Biochemist: What is the target?

Structural biologist: HyCI, a hydrogenase 3 maturation endopeptidase from a Thermoprotei archaeon, faced here with an 82-residue minibinder. All structures and binding outcomes we discuss are computed, not measured.

Biochemist: The target sequence is: MTSSARRDGERKLEELVARVSQRGGRVLILCIGNPLRGDDAFGYLVYRRLKEMGVSTVIYAGSTPENVMGLIARARPSLLIVVDALMGGRSGELVIASLPEVKSPLPLTTHSLPLDVLVRLAGLRPSQVVVLGAYASRLEFGAKPSDEIVGAAEEAALLLLRALSTCRA

The binder starts as: NEDGKLTDKELKAFDEMFDRIEKKLENETDPEKRKEHLENYDYLFKTLIKALKADPDKGDKLAEKYTKRYDKLEKKYKDDIQ

Predicted structure:
Amino acid sequence: MTSSARRDGERKLEELVARVSQRGGRVLILCIGNPLRGDDAFGYLVYRRLKEMGVSTVIYAGSTPENVMGLIARARPSLLIVVDALMGGRSGELVIASLPEVKSPLPLTTHSLPLDVLVRLAGLRPSQVVVLGAYASRLEFGAKPSDEIVGAAEEAALLLLRALSTCRA
Amino acid sequence: NEDGKLTDKELKAFDEMFDRIEKKLENETDPEKRKEHLENYDYLFKTLIKALKADPDKGDKLAEKYTKRYDKLEKKYKDDIQ
Repeated sequence: MTSSARRDGERKLEELVARVSQRGGRVLILCIGNPLRGDDAFGYLVYRRLKEMGVSTVIYAGSTPENVMGLIARARPSLLIVVDALMGGRSGELVIASLPEVKSPLPLTTHSLPLDVLVRLAGLRPSQVVVLGAYASRLEFGAKPSDEIVGAAEEAALLLLRALSTCRA
Repeated sequence: NEDGKLTDKELKAFDEMFDRIEKKLENETDPEKRKEHLENYDYLFKTLIKALKADPDKGDKLAEKYTKRYDKLEKKYKDDIQ
């Protein structure tokens, strides 16, 4: 993702969150990943940081999204932001994309949902789902998250907090 | 996928989710948590069946397969579904 494309994605996300919030819609953040498998901890790290910053509209599914998808569907969010590790890119690089813009099915680990299944389970249109991901390089069980994933998680959490905090106009 | 049909990878994801819930049910002693697991299973099943009905080639056969799987689960946990 180029620097210009990333700034566009960040701005579009902030604008979308602001519009949803101004119309009284709910924004939910869904964090996915196994904290015991290296960079697959990305979603957990973002979740932890958001909770430390007082964000209450975040849900952690670990590697068992089936435990929360019915709840998400009943809540009927206007926007669902999916936070998950991605494969096939530069380690630690953040991606902000609408679901149709994600090329190829993301290679979810055996612990994660394919995004198409996630959309079906959430009961949403693809346009209501945004992916905030980071490319992973280290996935061995027991491995620590890489420094670049730890940094990416901090950046992602700050972006999400900024988006949620600037939406009251 | 784009035409509403499930890919083999998507079907595998559903199988894995069903497997995990079935395993939790075998080990769960709290009736309220068993009911919660069954509700999650029911939601997954209904979501899957809806997607399979969009596939005229293989959807009916797969729907029969997963319905039989769900029927067995319902019979085993009949008292918890009430």

Where do they meet?

Structural biologist: The binder's opening loop and first two helices cover two helical stretches of the target, Glu66 to Ala73 and Asp116 to Leu121, and adjoining loops. Each round is compared with the template, the best design so far.

Biochemist: Which binds more tightly, Lys50Arg+Asp60Glu or the starting design?

Structural biologist: The variant, by prediction, so it becomes the template. Both substitutions preserve charge, and neither position steadily touches the target, before or after. Binder Tyr43 gains contact with target Met69, but the cause of the improvement is unclear.

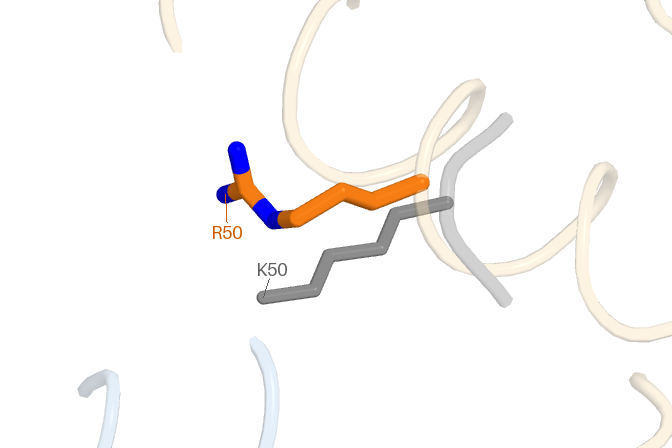
Lys50Arg has no target residue close enough to draw; close-ups show old side chains gray, new ones orange and target residues blue. Each close-up shows one of several predicted models, with close polar atoms joined by dashes; the text counts only contacts that most of the models share.

Biochemist: Imagine Arg20Leu, in the first helix. How does affinity compare?

Structural biologist: Predicted affinity is far lower, with no reliable binding arrangement. Arg20 forms a salt bridge with target Glu66. Leucine cannot, which plausibly explains the loss.

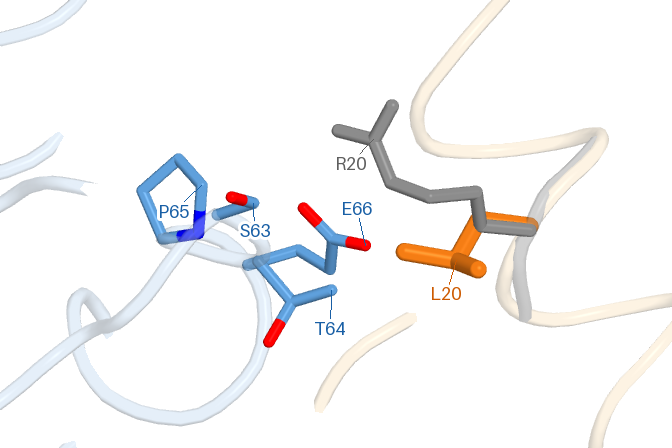
Arg20Leu beside target Ser63, Thr64, Pro65 and Glu66.

Biochemist: Can Leu6Pro+Phe14Met out-bind the template?

Structural biologist: No, it is predicted to fall far short and cannot be placed with confidence. Leu6, in the opening loop, rests against target Arg120, while Phe14, in the first helix, covers target Val117 and Leu121. Losing either fit could matter.

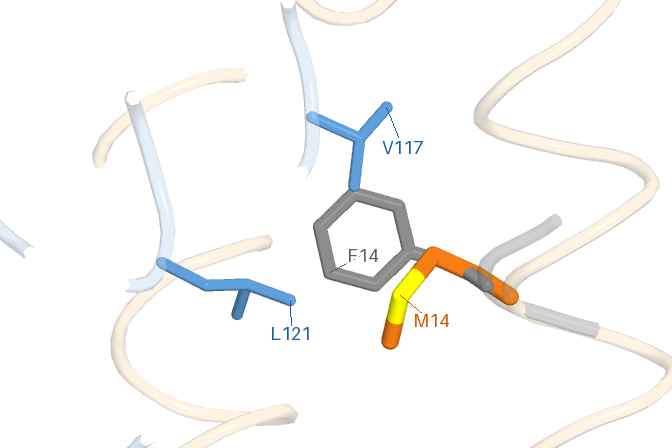
Phe14Met with target Val117 and Leu121.

Biochemist: Is Leu6Pro+Glu10Ser beneficial, detrimental or neutral?

Structural biologist: Strongly detrimental in the prediction, leaving the docking uncertain. Proline shortens the side chain meeting target Arg120 and constrains the loop. Serine replaces a first-helix glutamate touching target Pro114, Val117 and the like-charged Asp116. Their effects cannot be separated here.

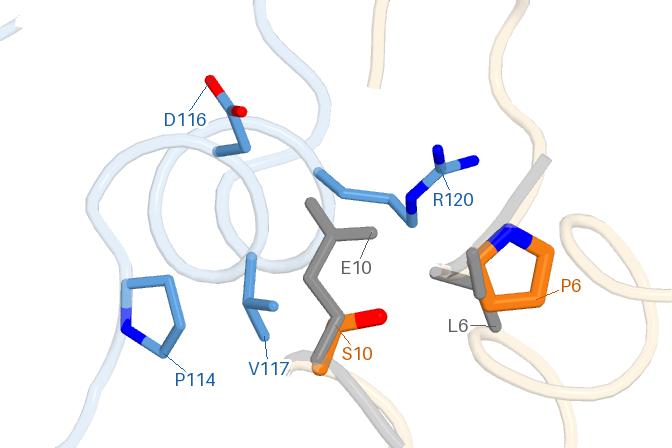
Leu6Pro+Glu10Ser near target Pro114, Asp116, Val117 and Arg120.

Biochemist: Which binds better, Asn1Ser+Phe14Glu+Met17Pro or the template?

Structural biologist: The template, by a wide predicted margin; the variant finds no convincing fit. Asn1 only grazes the target, but Phe14 covers its hydrophobic patch and Met17 meets its Glu66, Leu113 and Leu121. Burying a charge and putting proline mid-helix are both plausible liabilities.

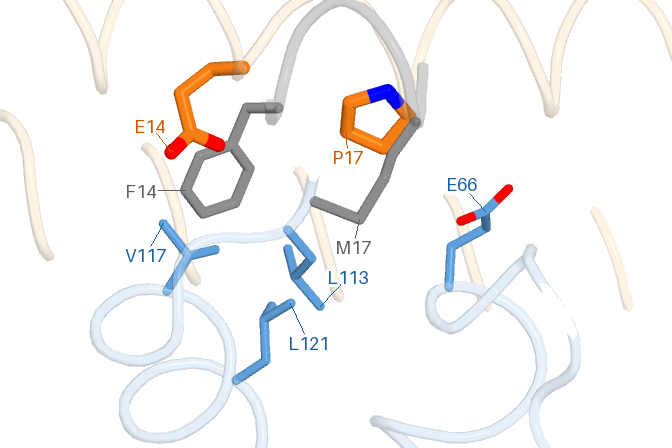
Phe14Glu+Met17Pro with target Glu66, Leu113, Val117 and Leu121.

Biochemist: Suppose the only difference is Ala51Asp, in the second helix.

Structural biologist: Expected affinity is lower. Alanine lies against target Arg120, and aspartate forms a salt bridge with it, but binder Glu10 loses contact with target Pro114. Perhaps the new pairing does not repay the cost of stripping water from the charges.

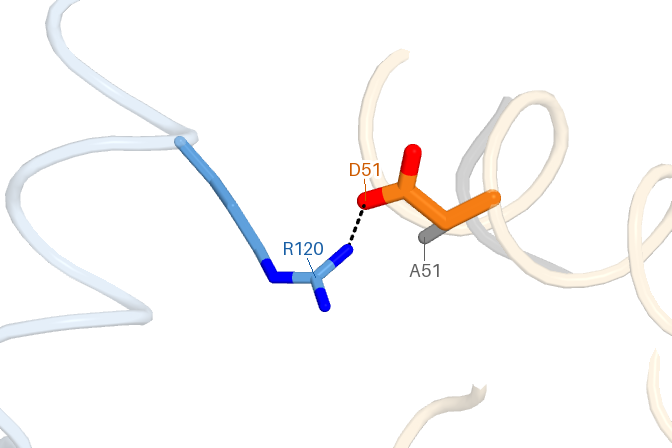
Ala51Asp beside target Arg120.

Biochemist: Can Glu10Ser+Phe14Met+Glu16Ala beat the template?

Structural biologist: No, predicted binding is much weaker, with no dependable placement. Together they shorten the side chain by target Asp116, remove the ring over target Val117 and Leu121, and give up Glu16's hydrogen bond to target Ser112. No single one can be blamed.

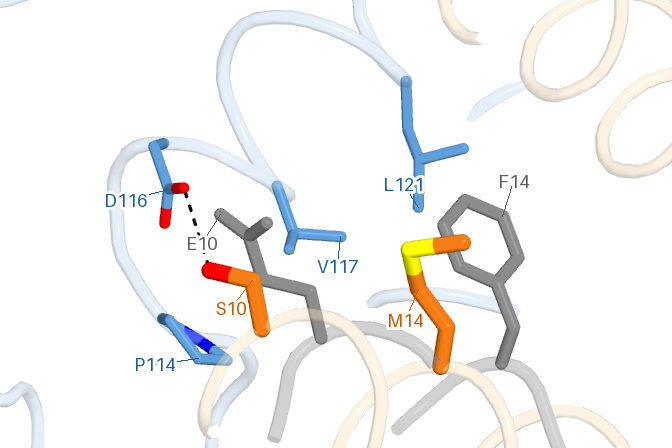
Glu10Ser+Phe14Met near target Pro114, Asp116, Val117 and Leu121.

Biochemist: How would you label Phe14Met alone?

Structural biologist: Severely detrimental, as modelled, and the docking is unresolved. Flexible methionine probably covers target Val117 and Leu121 less well than a broad, rigid ring. This substitution could suffice to explain the losses in both combinations containing it.

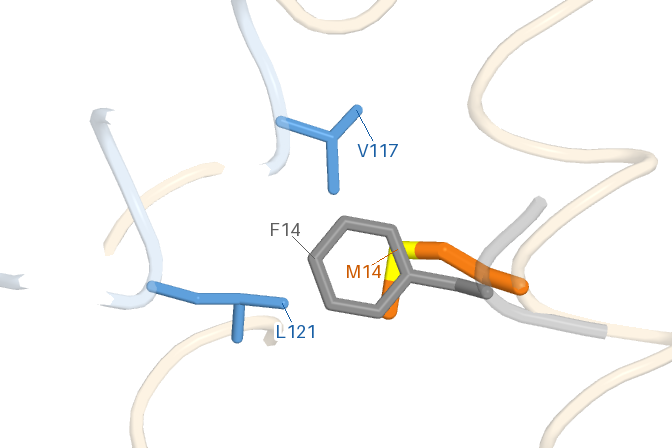
Phe14Met against target Val117 and Leu121.

Biochemist: Between Asn1Ser and the template, which holds tighter?

Structural biologist: The template, by far, in the prediction; the variant has no trustworthy placement. The terminal Asn1 merely brushes target Lys103 and Asp116, so contacts don't explain this. The template's modelled fit may be fragile, which tempers my reading of the other large losses.

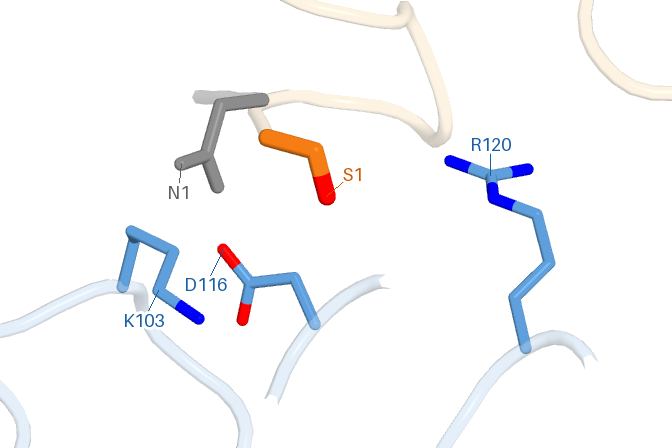
Asn1Ser with target Lys103, Asp116 and Arg120.

Biochemist: What would Lys5Pro+Lys9Ala+Tyr43His do to affinity?

Structural biologist: Predicted affinity is far higher, making this the template. Loop position 5 has no lasting target contact either way, and Ala9 only skims target Pro114, where lysine packed. In the second helix, His43 keeps tyrosine's contacts with target Met69 and Gly70 and its hydrogen bond to the Leu121 backbone, but no longer packs against Ala73 or Leu121. A smaller ring or stiffer loop might help, though no substitution is isolated.

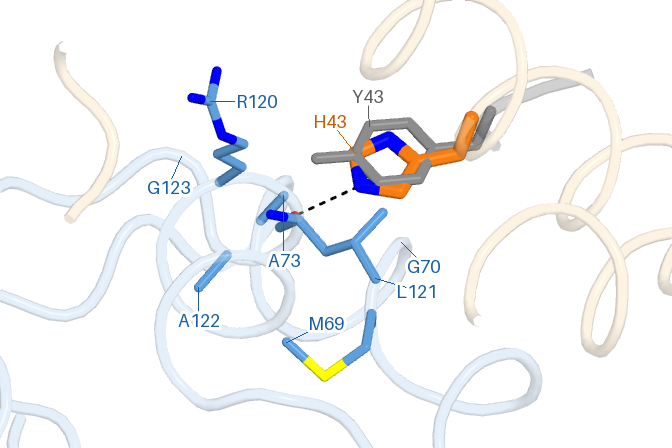
Tyr43His among target Met69, Gly70, Ala73 and Leu121.

Biochemist: Can Asp3Leu outdo that template?

Structural biologist: No, the prediction is about a tie, so it isn't kept. Aspartate has no persistent partner, whereas leucine reaches target Asp116, Val119, Arg120 and Pro126. Ordering a loose loop may cost as much as those contacts earn.

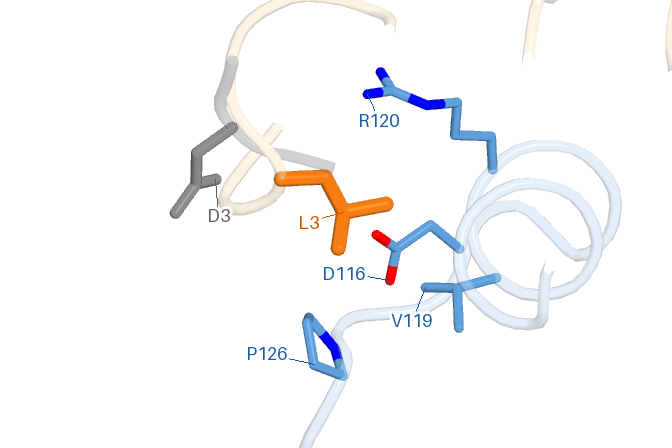
Asp3Leu with target Asp116, Val119, Arg120 and Pro126.

Biochemist: On this template, does Asn1Ser help, hurt or neither?

Structural biologist: It is predicted to be neutral, and the template stays. Asparagine grazes target Asp116 and Arg120, serine only Arg120. The earlier loss therefore seems to reflect that background more than a need for asparagine.

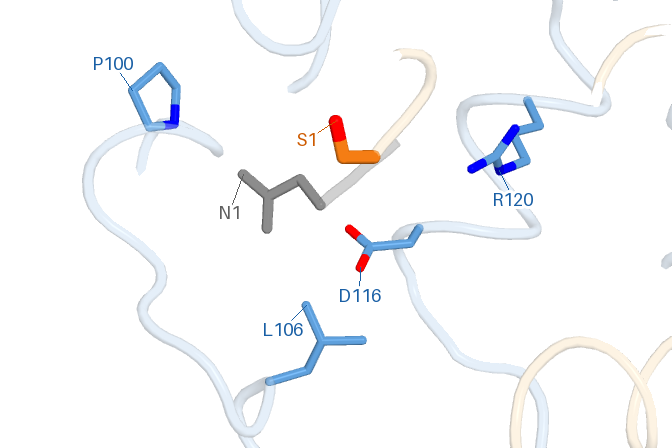
Asn1Ser near target Pro100, Leu106, Asp116 and Arg120.

Biochemist: Which is tighter, Lys24Arg+Leu44Ile or the template?

Structural biologist: They look equivalent in the prediction, so neither substitution is kept. Arg24 retains lysine's hydrogen bond to target Asn67 and adds a salt bridge to Glu66. Ile44, like leucine, meets target Glu66 and Leu121. Binder Glu10 gains contacts with target Asp116 and Arg120, but binder Phe14, Ile21 and Ala51 each lose one, so the effects may cancel.

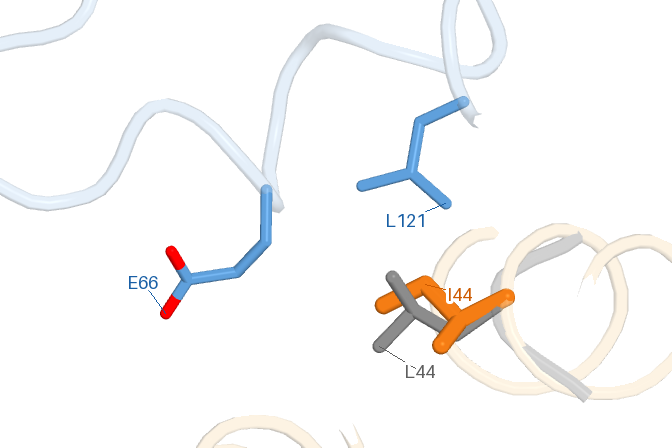
Leu44Ile with target Glu66 and Leu121.

Biochemist: Picture Leu44Met alone. How does affinity change?

Structural biologist: It is expected to drop sharply, with no well-defined complex. Leucine and isoleucine both fit against target Glu66 and Leu121, suggesting that this second-helix position suits a compact, branched side chain better than a long, flexible one.

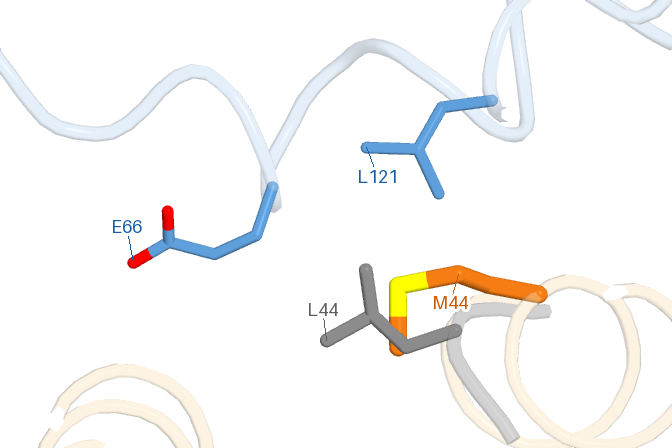
Leu44Met beside target Glu66 and Leu121.

Biochemist: Can Glu10Ser by itself surpass the template?

Structural biologist: Yes, it is predicted to bind better and is kept. Glutamate touches target Val117 but sits near the negative Asp116; serine hydrogen-bonds to that aspartate, probably trading repulsion for attraction. Its earlier, poorly ranked appearances involved other substitutions and a different template.

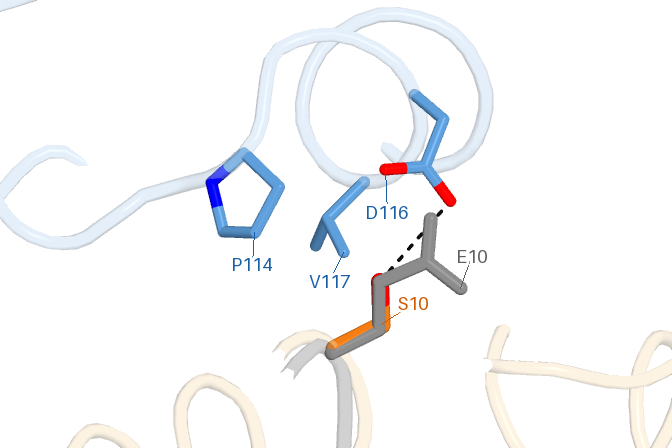
Glu10Ser with target Pro114, Asp116 and Val117.

Biochemist: Which design is best overall?

Structural biologist: The one carrying Lys5Pro+Lys9Ala+Glu10Ser+Tyr43His+Lys50Arg+Asp60Glu. It is predicted to bind far better than the start, with a confidently modelled interface.

Its sequence is: NEDGPLTDASLKAFDEMFDRIEKKLENETDPEKRKEHLENYDHLFKTLIRALKADPDKGEKLAEKYTKRYDKLEKKYKDDIQ

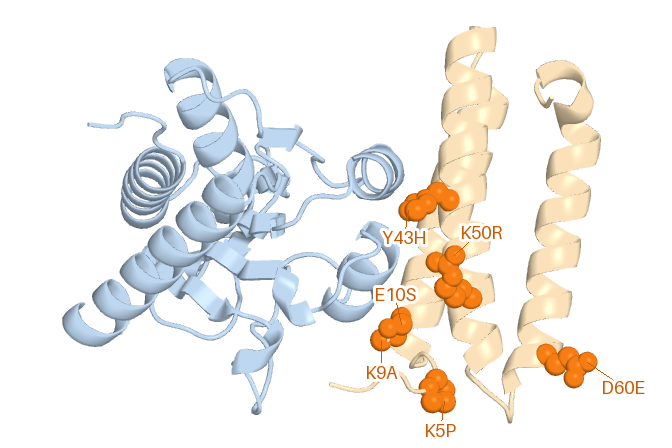
The final complex, with the target pale blue, the binder pale orange and side chains that differ from the start as orange spheres.

Biochemist: So what does this target want from a binder?

Structural biologist: The predictions favor hydrophobic cover for target Val117 and Leu121, shared among an aromatic Phe14, Met17 and a branched residue at binder position 44. Around that, they favor positive Arg20 facing target Glu66, small, neutral Ser10 bonding to target Asp116, and His43 bonding to the target's Leu121 backbone, though histidine's own contribution is unproven. Binder Leu6 and Thr47 lie against target Arg120, while binder Glu16 and Lys24 hydrogen-bond to target Ser112 and Asn67, respectively.

They disfavor methionine at binder positions 14 and 44, leucine at 20, and acidic residues at 10 and 51. Extra contacts, even salt bridges, do not by themselves improve predicted binding.